# Redesigning a nanobody against a DUF4406 protein

The target is a DUF4406 domain-containing protein from Porphyromonas levii, possibly just one domain of it.

Target sequence: MKQRIYISGPISGIPFDEAKIRFELAELKLRTAYPNAKMVNPTKHPLPKGMRWEWYMLIDLFLLSFCTHIYQLEGWENSDGAVIEERWSQHMKIKKVLLEPEKSLEKK

The binder is a 124-residue nanobody, numbered sequentially rather than by an antibody scheme.

Starting binder: QVQLVESGGGLVQAGGSLRLSCAASRRTESILGMAWFRQAPGKEREFVAKIGKFAPKGTYGDSVKGRFTISRDKGKNTVYLQMDSLKPEDTAVYYCAAEDLDYRYSYSSEFAYWGQGTQVTVSS

Co-folded model of the target and the binder:
């Protein structure tokens, strides 16, 4: 089965456009490290604006349930959604992504 | 509609402690994260601390790290700010703020609800 990686991190509590950028940057890094994996980026769902946070959370947990791995952005420990996803991933035995040390592919 | 009510402010000598609390005036299922801000006369409002509804780890402004502790009653809309080692520079009106559950895709403000504030005065 192909790897399916869920990207988890802060979305509420910061401007949404900023969250989208952080998630997209993470997606790009993951595509470099795991070129054959499918990416699940929750900032990209085509969902109506103004839905209650719980409905977005239910949809995100449903998507996470079909993933093989979870990648956690910096700051996830302070995010309500990401903490719930961490707990769910432990229950579902979804593996954490371990990125290899980079050879200065980081921007300077 | 939703009102946040701060309490616990007052006058204290430098080096002392105060504990602020903030509660919703009514039950509200729409509140997610809660935060404290402060504003001294003639200065801009400054972020102090924030805590999530489910995530127990607080985040802090640089000027208060190590001295202030934010906490929240589990499953309730009451937040506390324990302020230790107070300095005259901490003198300000302290405001409680809260996020709305619809925040994820609606951005003009990070915090939808604000309290009226409580005065903290730290004397030399």
């Amino acid at each position: 089965m192909k790897q399916r990686i869920y990207i988890s991190g802060p979305i509420s509590g910061i401007p949404f456009d900023e969250a989208k950028i952080r998630f997209e940057l993470a997606e790009l890094k993951l595509r470099t490290a795991y070129p054959n994996a499918k990416m699940v980026n929750p900032t990209k769902h085509p969902l109506p604006k103004g839905m209650r946070w719980e409905w977005y959370m239910l949809i995100d947990l449903f998507l996470l349930s079909f993933c093989t791995h979870i990648y956690q952005l910096e700051g996830w420990e302070n995010s309500d959604g990401a903490v719930i996803e961490e707990r769910w991933s432990q229950h579902m035995k979804i593996k954490k992504v371990l990125l290899e040390p980079e050879k200065s592919l980081e921007k300077k | 509609q939703v009102q946040l009510v701060e309490s616990g402010g007052g006058l204290v000598q430098a080096g002392g402690s105060l504990r602020l609390s903030c509660a919703a005036s009514r039950r509200t299922e729409s509140i997610l994260g809660m935060a404290w801000f402060r504003q001294a006369p003639g200065k801009e409002r400054e972020f102090v601390a924030k805590i999530g509804k489910f995530a127990p780890k607080g985040t802090y402004g640089d000027s208060v790290k190590g001295r202030f502790t934010i906490s929240r009653d589990k499953g309730k809309n009451t937040v506390y700010l324990q302020m230790d080692s107070l300095k005259p520079e901490d003198t300000a009106v302290y405001y409680c703020a809260a996020e709305d559950l619809d925040y994820r895709y609606s951005y003009s403000s990070e915090f939808a609800y604000w309290g009226q504030g409580t005065q903290v005065t730290v004397s030399s």

The site is largely helical, with an adjoining loop. At the start, the binder's CDR2 loop meets target N78, D80, V83 and I84, while CDR3 reaches target S12, F16, Y56 and D60. All three CDRs touch target W53. The structures and outcomes described here are computed predictions, plausible but untested by experiment.

## L32I and G58D

Binder L32 in CDR1 rests against target W53, and G58 in CDR2 grazes target N78. What happens with a reshaped hydrophobe and an added acid?

Result: The variant ranks lower, so the starting design stays. No reliable binding arrangement emerges. Aspartate may be unwelcome near this acidic stretch of the target, but either replacement could be responsible.

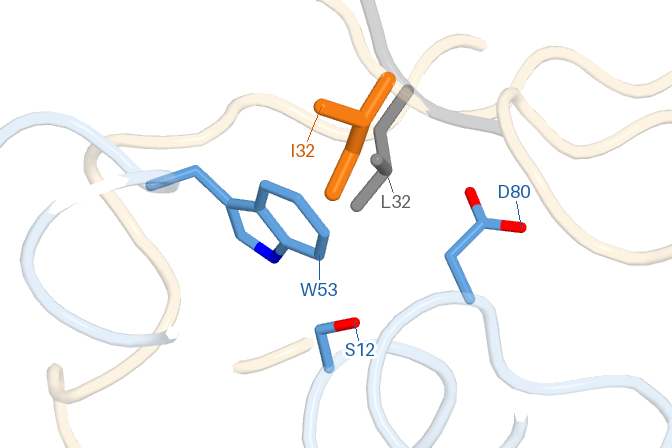
L32I near target S12, W53 and D80, with the old side chain gray, the new one orange and target residues blue. Dashes in these pictures mark polar contacts in a single prediction; the text counts only contacts that most of the models share.

## P56Y and D102M

Binder P56 has no consistent target contact, and D102 only brushes target G50 and M51. How do an aromatic ring and a flexible hydrophobe fare here?

Result: The variant ranks higher and becomes the best design so far. Binder Y56 lies against target W76, E77, V83 and R87, hydrogen-bonds to E86 and R87, and pairs backbones with E77. Binder K57 gains a salt bridge to target E77, and M102 meets target R52. The wider CDR2 interface probably helps, though M102 may contribute.

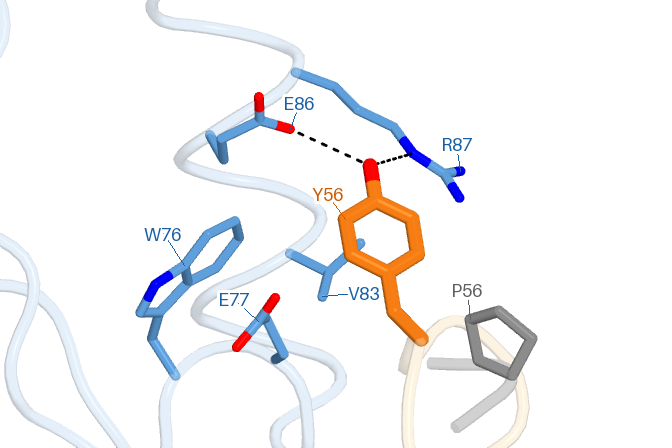
P56Y beside target W76, E77, V83, E86 and R87.

## F54N and L101H

Binder F54 sits against target W53, D80 and I84, with a backbone hydrogen bond to D80. Binder L101 touches target W53 and E54. Do polar side chains suit these places?

Result: This pair ranks much lower and is dropped. The model cannot place it with confidence, perhaps because asparagine and histidine cover the target's nonpolar surface poorly.

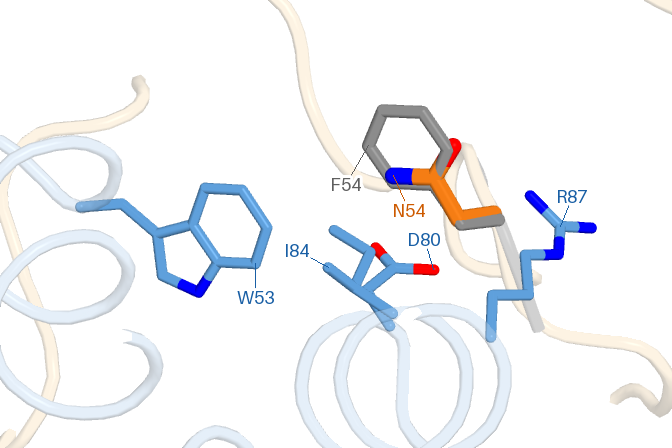
F54N near target W53, D80, I84 and R87.

## F54M and Y105L

Binder F54 covers target W53 and I84, while Y105 leans on target Y56. What happens when both rings become nonaromatic hydrophobes?

Result: The variant ranks much lower, with no dependable placement, and is discarded. Hydrophobicity alone seems insufficient for at least one of these positions, where a broad, flat ring may fit better.

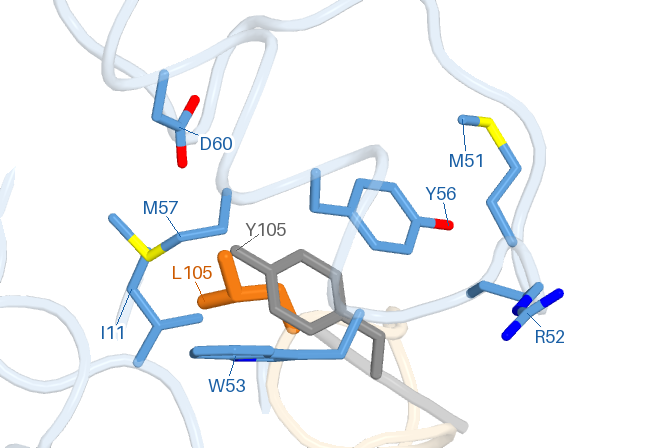
Y105L near target I11, W53, Y56 and D60.

## L101F and S106R

Binder L101 contacts target W53 and E54, and S106 skims target F16. What do two larger side chains do to CDR3?

Result: The design ranks higher, and both replacements are kept. The binder repositions, with F101 against target R52 and E54. R106 reaches target I11 and Y56, hydrogen-bonds to the P42 backbone and forms a salt bridge with D60. Binder R104 gains a salt bridge to target D80, while L32 and F54 leave target W53. Pairing arginines with acids may outweigh the lost packing.

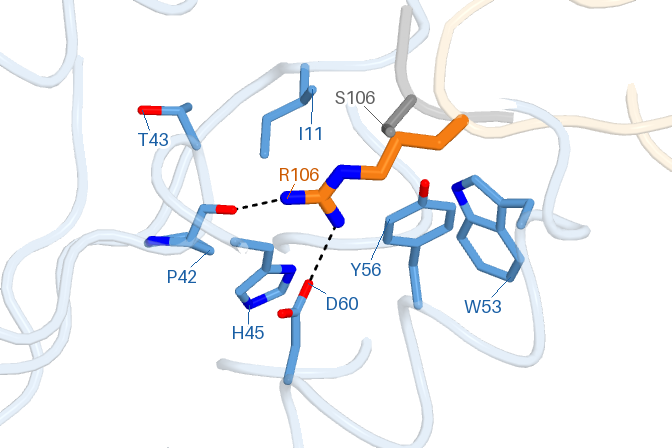
S106R among target I11, P42, Y56 and D60.

## D100T and S108E

Neither D100 nor S108, both in the binder's CDR3, holds a lasting contact with the target. Does moving a negative charge along the loop matter?

Result: The variant ranks higher and is the new best design so far. T100 and E108 also stay off the target, but the binder settles differently. M102 meets target W53, R104 sits at target I11 and P42, and F101 leaves target R52 and E54. The new residues' contacts cannot explain the gain, which may come through loop shape.

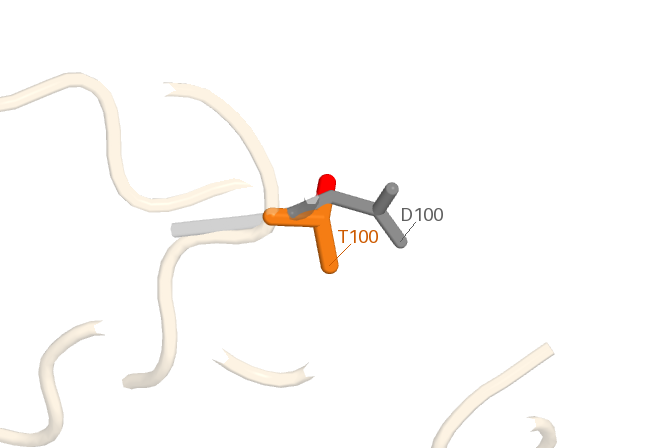
D100T, with no target residue near enough to draw.

## Y56R and R104N

Binder Y56 lies along target W76, E77 and V83 and hydrogen-bonds to E86 and R87. Binder R104 touches target I11 and Y56, bonds to the P42 backbone and pairs with D60. What follows from adding an arginine in CDR2 and removing one in CDR3?

Result: The variant ranks much lower and is set aside. In an altered arrangement, R56 forms a salt bridge with target E86 but sits near the positive R87, while N104 loses hold of the target. Both repulsion and the lost D60 pairing could hurt.

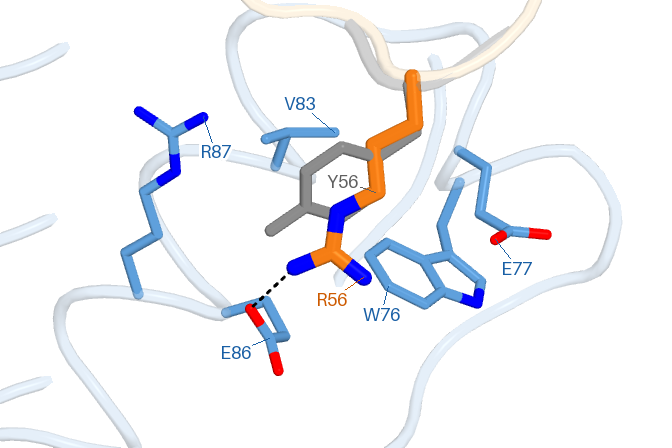
Y56R beside target W76, E77, V83, E86 and R87.

## Y56I and Y105L

Binder Y56 hydrogen-bonds to target E86 and R87, while Y105 contacts target F16, K49 and Y56. How do branched hydrophobes compare with these tyrosines?

Result: They rank much lower, and the tyrosines stay. The binder moves, and I56 keeps target W76 and V83 but lacks the bonds to E86 and R87. L105 retains only target F16. The smaller side chains probably offer too little reach, and neither has a hydroxyl.

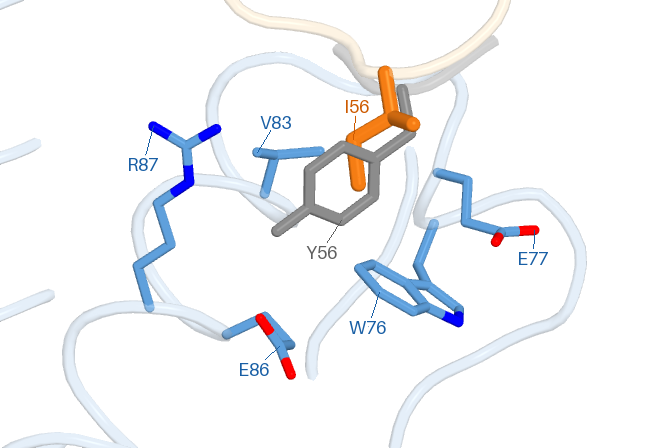
Y56I beside target W76, V83, E86 and R87.

## G58K and R104D

Binder G58 makes a backbone hydrogen bond to target N78, and R104 forms a salt bridge with target D60. What is the effect of a new positive charge at the first and a reversed charge at the second?

Result: Ranking much lower, this variant is not kept. Its position on the target is uncertain. D104 would plausibly repel target D60, and lysine may also restrict a backbone that glycine leaves flexible.

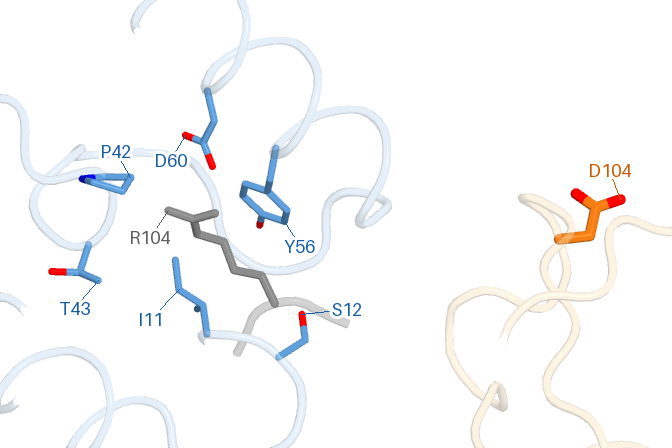
R104D, laid onto the earlier design's pose, near target I11, P42, Y56 and D60.

## F54L and R106Q

Binder F54 rests on target D80 and I84, while R106 now only grazes target G13. What do leucine and a neutral glutamine change?

Result: The variant ranks much lower and is dropped. L54 keeps the same partners and the backbone bond to target D80, and Q106 brushes target S12. The contacts say little about why, though the missing ring or positive charge may matter.

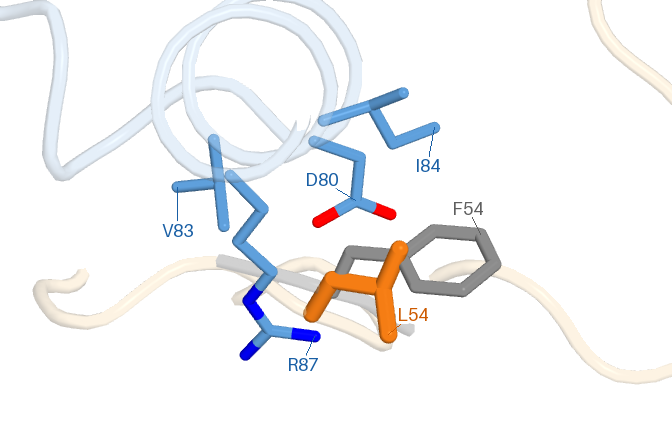
F54L near target D80, V83, I84 and R87.

## L32K and K53Y

Binder L32 no longer touches the target consistently, and K53 hydrogen-bonds to target D80 through its backbone. What happens when CDR1 gains a lysine and CDR2 trades one for tyrosine?

Result: This variant ranks higher and takes over as the best design so far. K32 stays off the target, and Y53 keeps the backbone bond. Binder F54 regains target W53, while K57 and G58 lose backbone bonds to target N78. The benefit may be indirect, through better seating of F54.

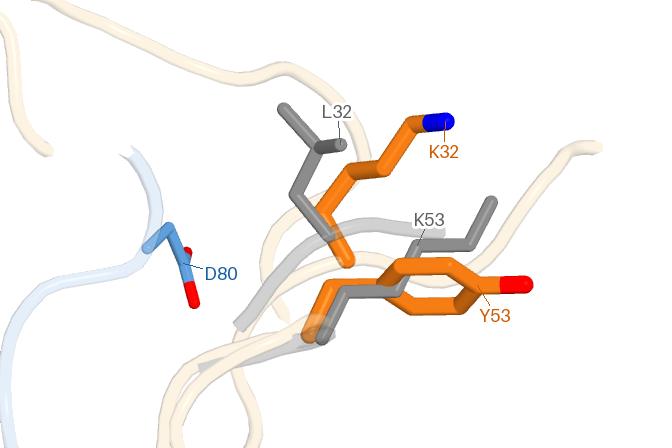
K53Y and L32K, with target D80.

## M102G and R106Y

Binder M102 touches target W53 and D80, and R106 now lies along target I14 and P15. How does CDR3 respond to glycine and tyrosine here?

Result: The design ranks much lower, so neither is carried forward. G102 pairs backbones with target W53 but has no side chain to cover it, and Y106 only skims target S12, I14 and F16. Binder F54 also loses target W53. Thinner packing is a likely cause.

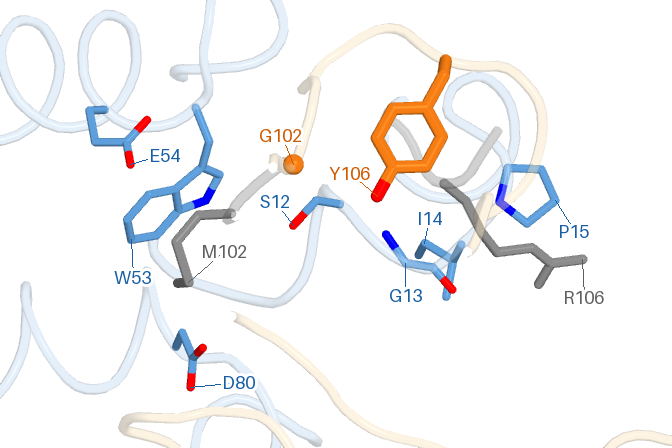
M102G and R106Y near target I14, P15, W53 and D80.

## F54Y and Y56L

Binder F54 contacts target W53, D80 and I84. Binder Y56 spans target W76, E77, V83 and R87 and hydrogen-bonds to E86. What if the first gains a hydroxyl and the second becomes leucine?

Result: The variant ranks lower and is set aside. Y54 keeps the phenylalanine's partners, but L56 loses target E86 and R87. That loss could explain the decline, although the added hydroxyl may also carry a cost.

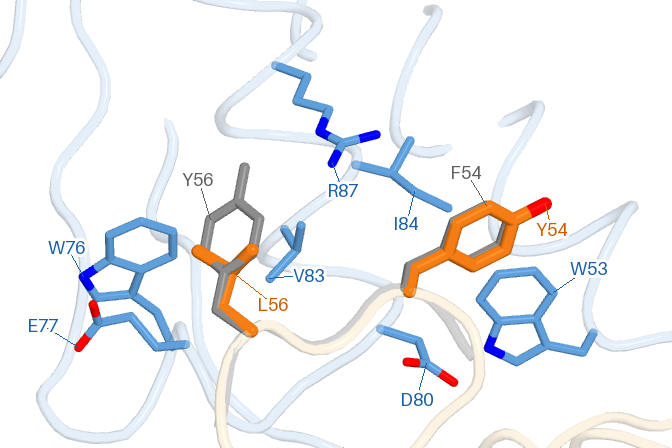
Y56L and F54Y among target W53, W76, D80, V83, I84 and R87.

## Y56K and R104L

Binder Y56 reaches target E86 and R87, while R104 bonds to target D60 and the P42 backbone. How do lysine and leucine perform in their places?

Result: They rank much lower and are discarded. No trustworthy complex is predicted. Leucine cannot make the arginine's polar bonds, and lysine would bring a positive charge near target R87, so both are plausible causes.

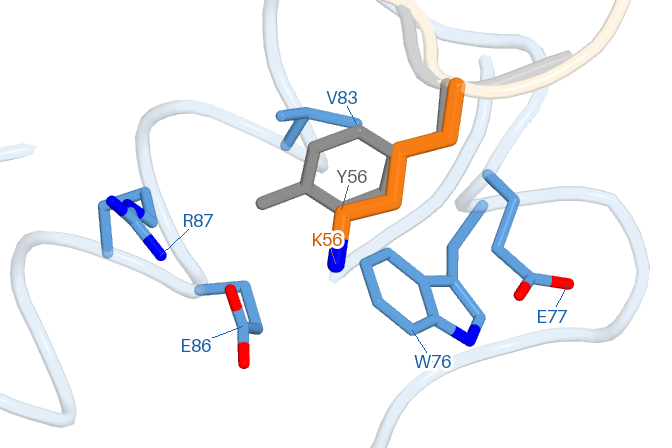
Y56K near target W76, E77, V83, E86 and R87.

## F54Y and M102G

Binder F54 and M102 both lie against target W53 and D80. What comes of enlarging one side chain and removing the other?

Result: The variant ranks much lower, leaving the best design so far unchanged. The binder shifts, Y54 loses target W53, and G102 makes no lasting contact. Binder F101 moves onto target W53, apparently without making up for the lost packing.

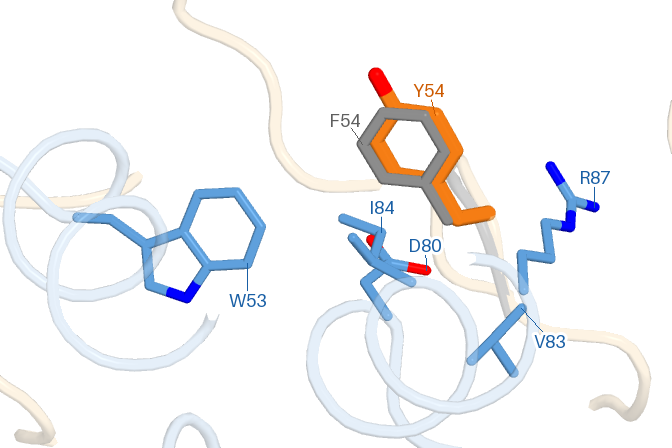
F54Y near target W53, D80, V83 and I84.

## F54Y and K57Q

Binder F54 touches target W53, D80 and I84, and K57 meets target E77 through packing, a backbone bond and a salt bridge. What do tyrosine and glutamine do here?

Result: This pair ranks much lower and is not kept. Q57 stays against target E77 but cannot form the salt bridge, and Y54 loses target W53. Either loss may count, and since F54Y always appears with another replacement, its own effect is unresolved.

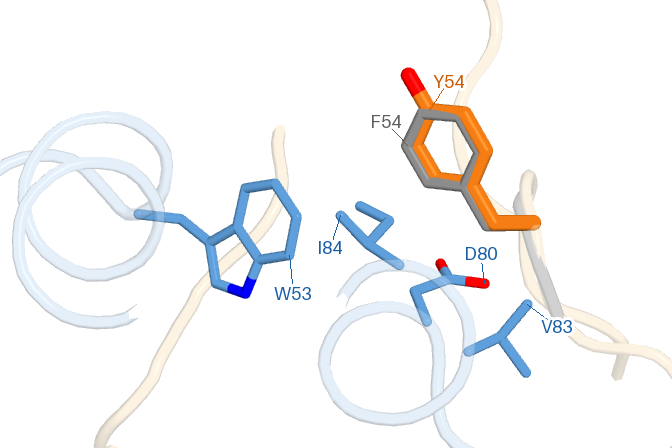
F54Y beside target W53, D80, V83 and I84.

## The final design

The best design overall carries L32K, K53Y, P56Y, D100T, L101F, D102M, S106R and S108E. It ranks much higher than the start, and its interface is predicted with confidence.

Final binder: QVQLVESGGGLVQAGGSLRLSCAASRRTESIKGMAWFRQAPGKEREFVAKIGYFAYKGTYGDSVKGRFTISRDKGKNTVYLQMDSLKPEDTAVYYCAAETFMYRYRYESEFAYWGQGTQVTVSS

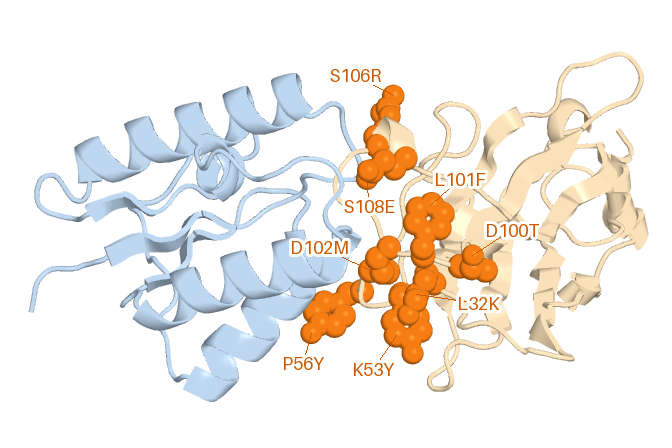
The final complex, with the target pale blue, the binder pale orange and side chains that differ from the start as orange spheres.

## What this target wants

In CDR2, the predictions favor backbone hydrogen bonds from binder positions 53 to 55 to target D80, with F54 covering target W53 and I84. They favor tyrosine at binder 56, whose ring and hydroxyl suit the surface from target W76 to R87, and lysine at 57 opposite target E77.

In CDR3, they favor methionine at binder 102 against target W53, arginine at 104 for target D60 and the P42 backbone, and tyrosine at 105 against target F16 and Y56. Arginine is also preferred at binder 106, although its partners vary. Binder K32, T100 and E108 accompany gains without steady contacts, so positions off the interface deserve attention too.

The predictions disfavor replacing binder F54 or R104, putting aliphatic or positive side chains at 56, and using glycine at 102 or leucine at 105. Because every variant changes a pair of residues, these preferences are inferences from recurring patterns, and their effect on real binding remains unknown.